# Fitting a minibinder to NAD(P)H-quinone oxidoreductase subunit N

How can a helical protein cover an oily surface while accommodating the charges and backbone groups around it? This site on NAD(P)H-quinone oxidoreductase subunit N from *Synechococcus elongatus* poses that problem for a 71-residue minibinder. All structures and binding changes here come from computational assessment of predicted interfaces, without measurement.

Target: MALITTGSKFLRALEQEGALAVYAPLEGGYEGRYLRRLRSKGYSALTYSARGLGDPAQFLMDIHGVRPPHLGKQTIGNEAAVGRVEYVLPLVGYPLQNLPANAKGLVLWLLEGHVLSPQELSYFVTLPQAEPRLKVVIEMGGDRGFSWQPLAAVAEAA

Starting binder: SRIPRFIRRLRRLAIELRRLEEELRRLEERGPAGAGSPRAQEVAFAIRSTRQRIRFTLVMIEFEIEKEAAQ

Here is the predicted structure of the unmutated complex.
């Protein structure tokens, strides 16, 4: 299948919608090809699995703190430790604030999107509306060919 | 470049993860009472949190490498 025409339509759809659901064959390297195309058009891109993401509202955009049980109090053994907060950089917020000066934006390409709840899908639909430099691609499952639809359509059907 | 600082963070997190995994293993060796203890629950949470911090740090390193390659 010719990727040149499909790639132009994909990019236009992503820029219009902000968030797309994609279905791709397991073989054929479609993720890599589309990420390279996005980068050639001026986007930075990240790949991450939805399965390991945690609460998107908590971890994507803002710095958040964690308190490790062993690091802060220097208590050894079975006692709970009270320690200093260690700050975690946001997965999306940090790259957005540190984009190259001439970057068009950032694409978050999420794998294993089938694990996302309807509420999480709706969050990802709205996120590019609030952050226009961010585009979201969610890989929902395999198919024989590469295809996409607005993520909003998937969120509404769920 | 922030890459050296991220690499140092990654090394520290890997050491912490090994320590936490060893502690959980020792608690589990005590049998069901140890594996189900409040301390085992705290350590299991810390392991998940530490693994997430490692994965985020790897994403930041990759981002900075790609940014430098594009300059």
């Amino acid at each position: 299948m010719a990727l040149i025409t499909t790639g132009s339509k994909f990019l236009r759809a992503l820029e219009q919608e902000g968030a797309l659901a994609v279905y791709a064959p397991l073989e054929g390297g479609y993720e890599g090809r589309y990420l390279r195309r996005l980068r050639s058009k001026g986007y930075s891109a990240l790949t991450y699995s939805a399965r390991g993401l945690g609460d998107p509202a908590q971890f994507l955009m803002d710095i958040h703190g964690v308190r490790p049980p062993h690091l802060g109090k220097q208590t050894i053994g079975n006692e709970a430790a009270v320690g200093r907060v260690e700050y975690v950089l946001p997965l999306v917020g940090y790259p957005l604030q540190n984009l190259p000066a001439n970057a068009k934006g950032l694409v978050l390409w999420l794998l294993e999107g089938h694990v996302l709840s309807p509420q999480e899908l709706s969050y990802f639909v709205t996120l590019p509306q609030a952050e226009p430099r961010l585009k979201v691609v969610i890989e929902m499952g395999g198919d024989r060919g590469f295809s996409w639809q607005p993520l909003a359509a998937v969120a509404e059907a769920a | 470049s922030r890459i050296p600082r991220f690499i140092r963070r990654l090394r520290r997190l890997a050491i912490e993860l090994r320590r936490l995994e060893e502690e959980l293993r020792r608690l589990e060796e005590r049998g069901p009472a140890g594996a189900g203890s409040p301390r085992a629950q705290e350590v299991a949470f810390a392991i998940r949190s530490t693994r997430q911090r490692i994965r985020f740090t790897l994403v930041m390193i990759e981002f900075e490498i790609e940014k430098e390659a594009a300059q």

The binder meets the target through helix 1, home to the edits at positions 2 to 20, and helix 3, home to the rest. Each mutant is built from and compared with the incumbent, the best design so far.

## Histidine in place of Arg39, isoleucine in place of Phe56, methionine in place of Ala70

Binder Arg39 grazes target Pro69 and His70, Phe56 rests against target Tyr48, Phe59, Val88 and Leu91, and Ala70 lacks a steady partner. What does replacing them do?

Predicted affinity increases slightly, making this mutant the incumbent. His39 stays peripheral, Ile56 retains target Phe59, and Met70 reaches target Pro100. That added nonpolar contact may help, though no edit is isolated.

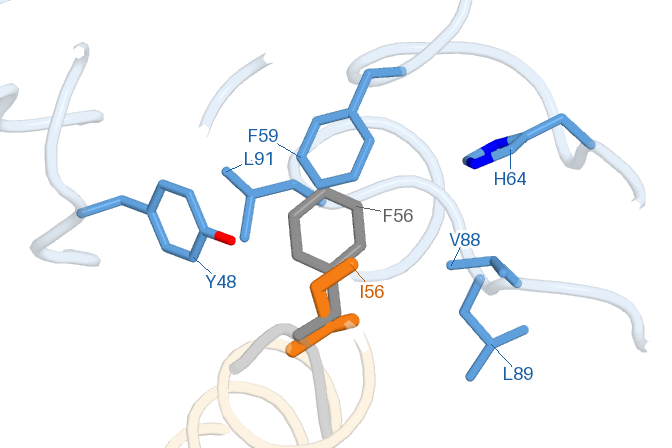
Isoleucine (orange, new) in place of Phe56 (gray, old), with target residues including Tyr48 and Phe59 in blue. Only one of the repeated predictions is pictured each time, with dashes for its possible hydrogen bonds; some don't hold up in repeat predictions, and the text doesn't count them.

## Glutamine in place of Arg19, arginine in place of Glu42, phenylalanine in place of Arg55

Arg19 and Glu42 skim target loops, while Arg55 lies against target Tyr48. How does this mutant fare?

It is expected to reduce affinity and is dropped. Phe55 meets target Tyr48, Leu53 and Leu91, but binder Val59 and Met70 lose contacts, suggesting that the local gain costs fit elsewhere.

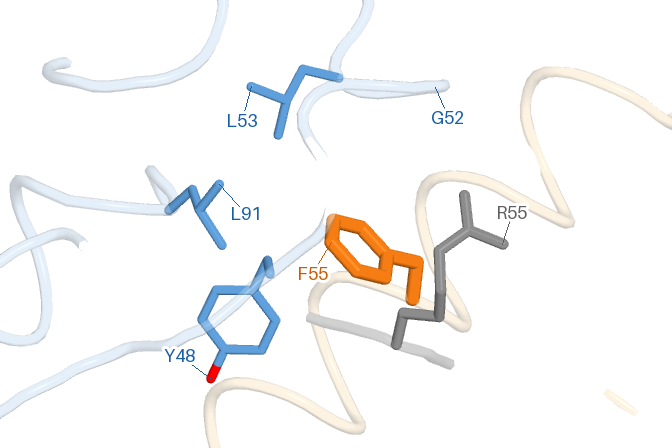
Phenylalanine in place of Arg55, near target Tyr48, Leu53 and Leu91.

## Leucine in place of Phe6, alanine in place of Glu42

Phe6 covers target Leu89 and Tyr94, and Glu42 brushes target Pro69 and His70. What happens when both shrink?

Predicted affinity decreases, so the incumbent stays. Ala42 settles against target His70, but Leu6 scarcely reaches the ring's former partners, a plausible source of the loss.

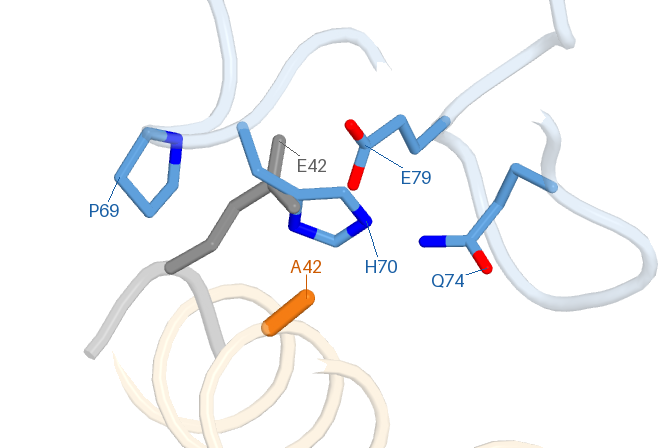
Alanine in place of Glu42, near target Pro69 and His70.

## Methionine in place of Glu16, alanine in place of Arg53

Glu16 has no steady partner, while Arg53 touches target Val88 and forms a salt bridge with target Glu86. What follows from removing both charges?

The pair is expected to enhance affinity and is carried forward. Met16 contacts target Pro68 and Glu86, and Ala53 keeps Val88. Glu16 sits near Glu86 in the starting design, so relieved repulsion and new packing may outweigh the lost bridge.

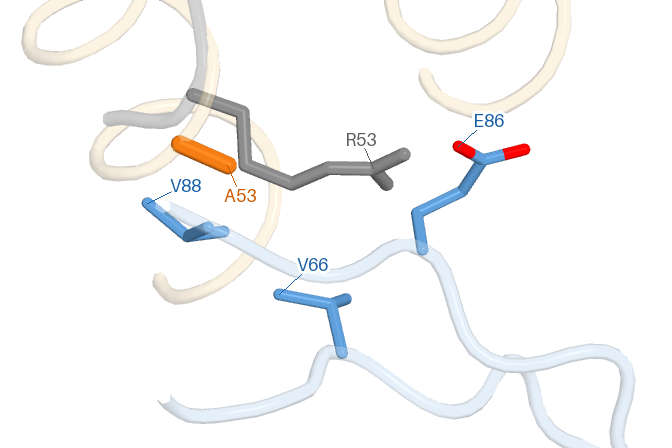
Alanine in place of Arg53, near target Glu86 and Val88.

## Methionine in place of Arg2, alanine in place of Lys67

Arg2 hydrogen-bonds to target Tyr94, and Lys67 to the backbone of target Asn98. What does replacing these donors do?

Predicted affinity holds steady, and the incumbent remains. Both bonds disappear, while Ala67 retains contact with target Pro100. Competition from water may make such bonds worth little.

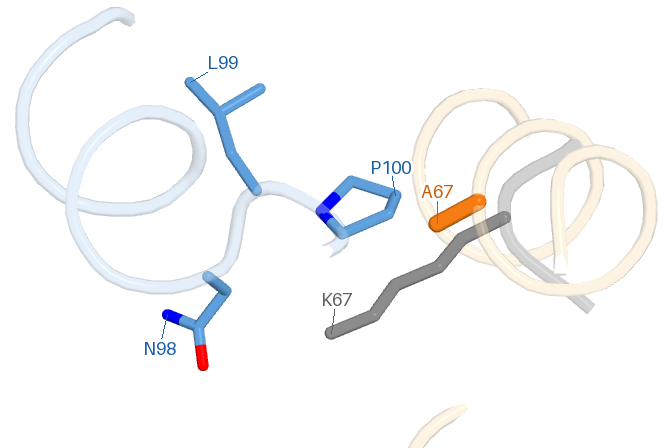
Alanine in place of Lys67, near target Asn98 and Pro100.

## Threonine in place of Gln52, aspartate in place of Glu66

Gln52 bonds to the target backbone at Gly52 and Leu53 and touches target Phe59; Glu66 pairs with target Arg39. How do shorter polar residues compare?

Little change in affinity is expected, and neither is kept. Thr52 loses the bonds but keeps Phe59, while Asp66 preserves the salt bridge, perhaps retaining enough of the original chemistry.

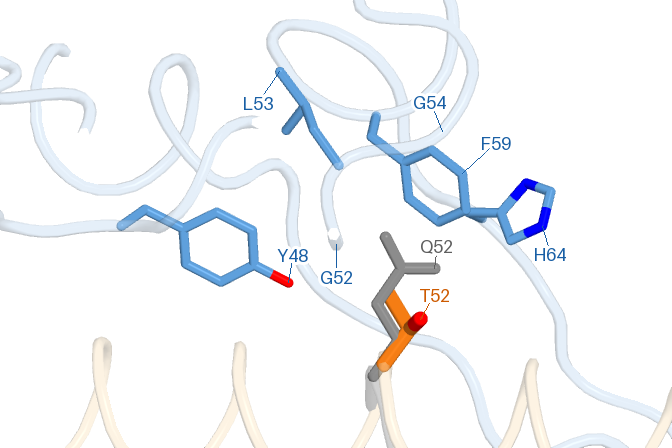
Threonine in place of Gln52, near target Gly52, Leu53 and Phe59.

## Methionine in place of Arg9, isoleucine in place of Glu42, valine in place of Met60

Arg9 bonds to target Tyr87's backbone, Glu42 touches target Pro69, and Met60 contacts target Leu91, Tyr94 and Pro95. What do these nonpolar replacements bring?

The incumbent stays, as predicted affinity hardly moves. Met9 loses the bond, Ile42 keeps Pro69, and Val60 meets target Leu89 and Tyr94. Gains and losses may cancel.

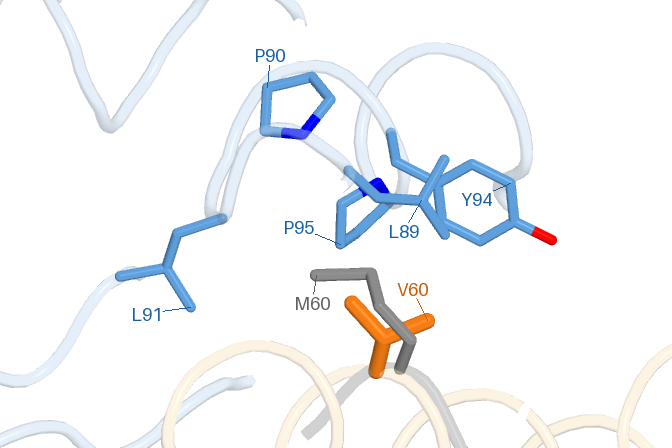
Valine in place of Met60, near target Leu89, Leu91 and Tyr94.

## Lysine in place of Arg9, isoleucine in place of Gln52, leucine in place of Ile56

Arg9 and Gln52 bond to the target backbone, and Ile56 now touches target Tyr48 and Val88. Which way does the prediction move?

Predicted affinity decreases, and the mutant is set aside. Lys9 adds a salt bridge to target Glu86, and Leu56 adds target Phe59 and Leu91. Ile52 loses the backbone bonds, but so does the tolerated threonine, so that loss alone is an incomplete explanation.

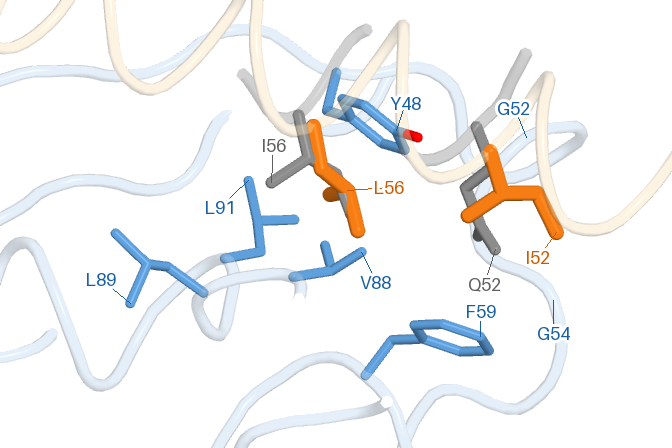
Leucine in place of Ile56 and isoleucine in place of Gln52, near target Tyr48 and Phe59.

## Asparagine in place of His39

His39 lightly brushes target Pro69 and His70. What does a smaller amide do here?

Predicted affinity is essentially unchanged, and histidine stays. Asn39 has no steady contact, consistent with a peripheral position.

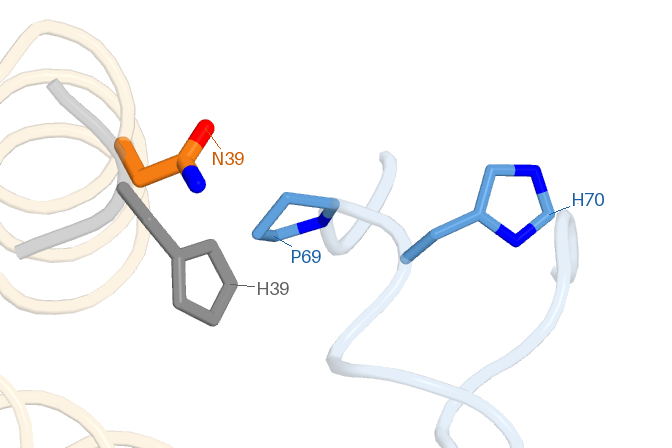
Asparagine in place of His39, near target Pro69 and His70.

## Valine in place of Lys67

Lys67 bonds to target Asn98's backbone and leans on target Pro100. How does a short hydrocarbon compare?

Affinity is expected to stay similar, so lysine remains. Val67 keeps only Pro100, suggesting that the hydrogen bond is dispensable.

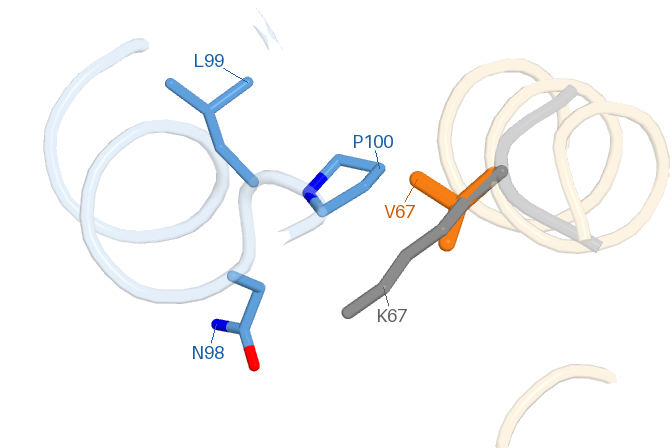
Valine in place of Lys67, near target Asn98 and Pro100.

## Valine in place of Ile56

Ile56 sits against target Tyr48 and Val88. What does trimming one carbon do?

The edit is expected to enhance affinity slightly and joins the incumbent. Val56 contacts target Phe59 and Val88, and binder Met60 gains target Leu89. A compact side chain may let the helix settle better.

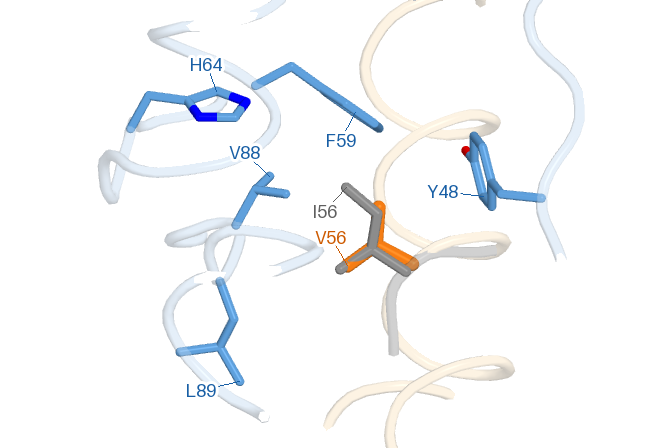
Valine in place of Ile56, near target Tyr48, Phe59 and Val88.

## Methionine in place of Arg2

Arg2 now hydrogen-bonds to target Tyr94 and Asn98. What does this edit do alone?

Predicted affinity increases slightly, and methionine is kept. Met2 only grazes Tyr94, so the contacts do not explain the gain.

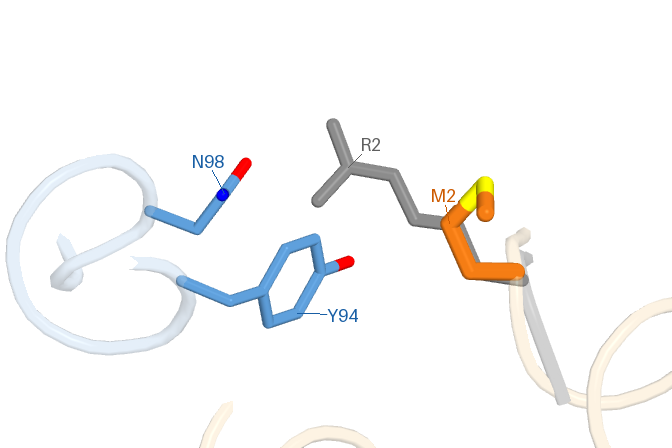
Methionine in place of Arg2, near target Tyr94 and Asn98.

## Glycine in place of Ala46, arginine in place of Gln52, alanine in place of Lys67

Ala46 touches target Pro69, Gln52 engages target Gly52 and Phe59, and Lys67 reaches target Asn98 and Pro100. How does this combination fare?

It is expected to reduce affinity and is discarded. Gly46 and Arg52 make only glancing contact, while Ala67 keeps Pro100. Looser packing and glycine's low helix propensity may both contribute.

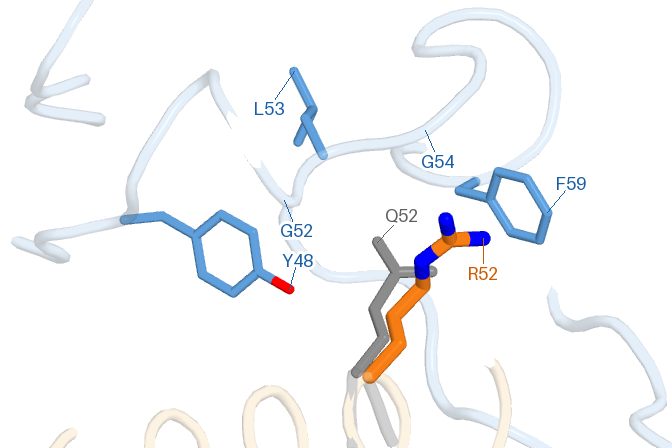
Arginine in place of Gln52, near target Tyr48, Gly52 and Phe59.

## Tyrosine in place of Leu20

Leu20 rests on target Pro69 and Leu71. What changes with an aromatic ring?

Predicted affinity stays level, and leucine remains. Tyr20 meets the same partners, so its extra bulk apparently adds little.

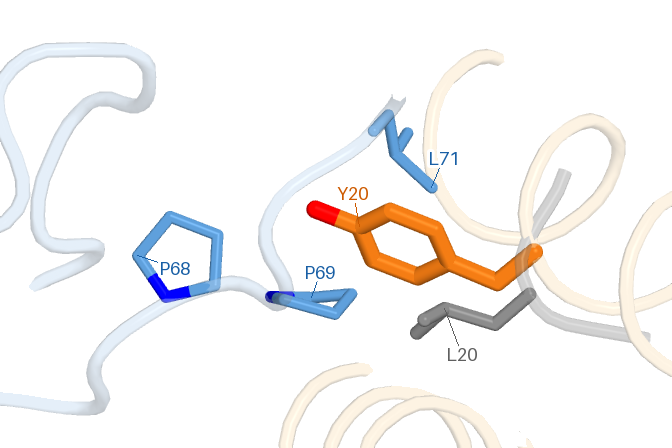
Tyrosine in place of Leu20, near target Pro69 and Leu71.

## Valine in place of Phe63

Phe63 contacts target Ser44, Leu46, Tyr94, Pro95, Asn98 and Leu99. What does a smaller hydrophobic residue do here?

Predicted affinity decreases sharply, so phenylalanine stays. Val63 retains only Pro95, probably leaving empty the space that the ring fills.

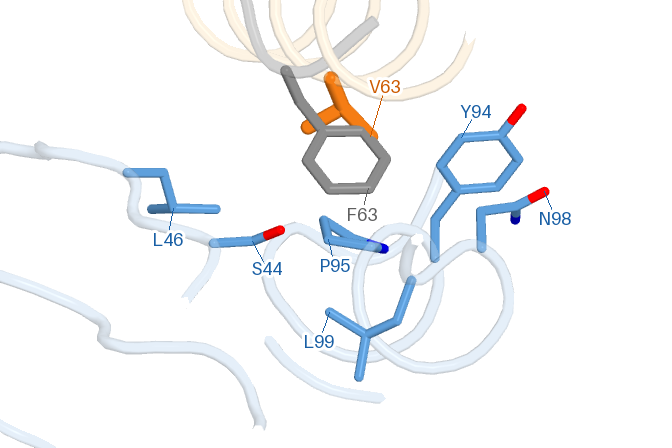
Valine in place of Phe63, near target Leu46, Tyr94 and Pro95.

## Glutamine in place of Arg9, aspartate in place of Ser49, glutamate in place of Val56

Arg9 bonds to target Tyr87's backbone, Ser49 touches target Val66, and Val56 meets target Tyr48, Phe59 and Val88. How does a more acidic face fare?

No appreciable affinity change is predicted, and the incumbent stands. Gln9 keeps its bond and adds one to target Glu86, while Asp49 only skims Val66. Glu56 retains Tyr48 and Val88 and hydrogen-bonds to target His64, possibly offsetting the cost of burying charge.

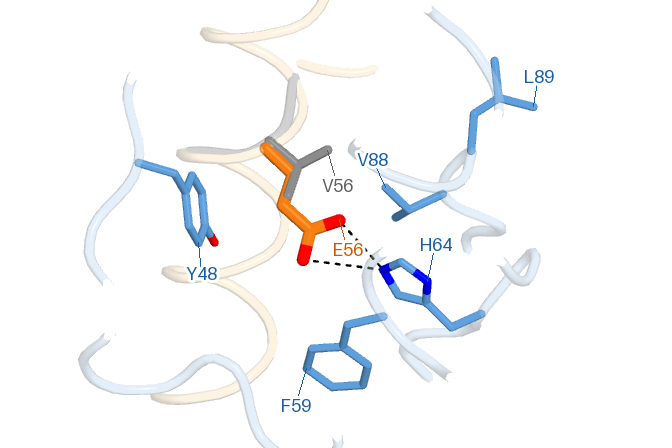
Glutamate in place of Val56, near target Tyr48, His64 and Val88.

## The accumulated edits

The best design has methionine in place of Arg2, Glu16 and Ala70, histidine in place of Arg39, alanine in place of Arg53, and valine in place of Phe56. Its interface is confidently modelled, and its predicted affinity is far above the starting design's.

Final binder: SMIPRFIRRLRRLAIMLRRLEEELRRLEERGPAGAGSPHAQEVAFAIRSTRQAIRVTLVMIEFEIEKEAMQ

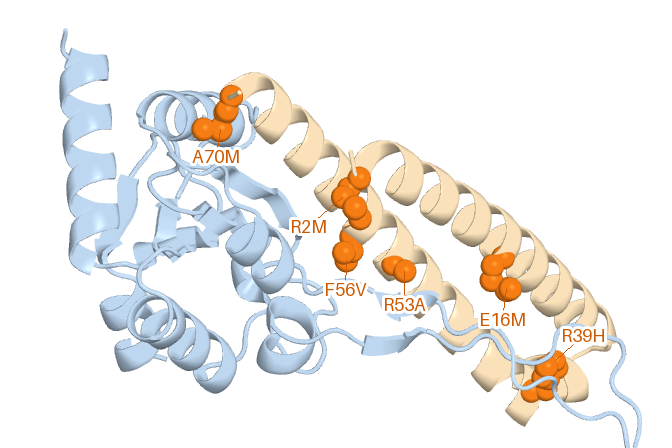
The final complex, with the target pale blue, the binder pale orange and the changed side chains as orange spheres.

## What this target wants

The predictions favor a large aromatic residue at binder position 63, against target Leu46, Tyr94 and Pro95. Nonpolar Val59 and Met60 extend that patch, and Phe6 is probably worth keeping. Position 56 slightly prefers valine to isoleucine, although glutamate is tolerated in one combination.

Near target Glu86, the predictions favor methionine at binder position 16 together with alanine at 53, while binder Arg12 supplies a salt bridge. Binder Leu20, Ala46 and Met70 cover target prolines, and positions 39 and 67 appear permissive.

Above all, the predictions argue against a small side chain like valine at 63. More tentatively, because these edits come in groups, they disfavor leucine at 6, glycine at 46, isoleucine or arginine at 52, and phenylalanine at 55.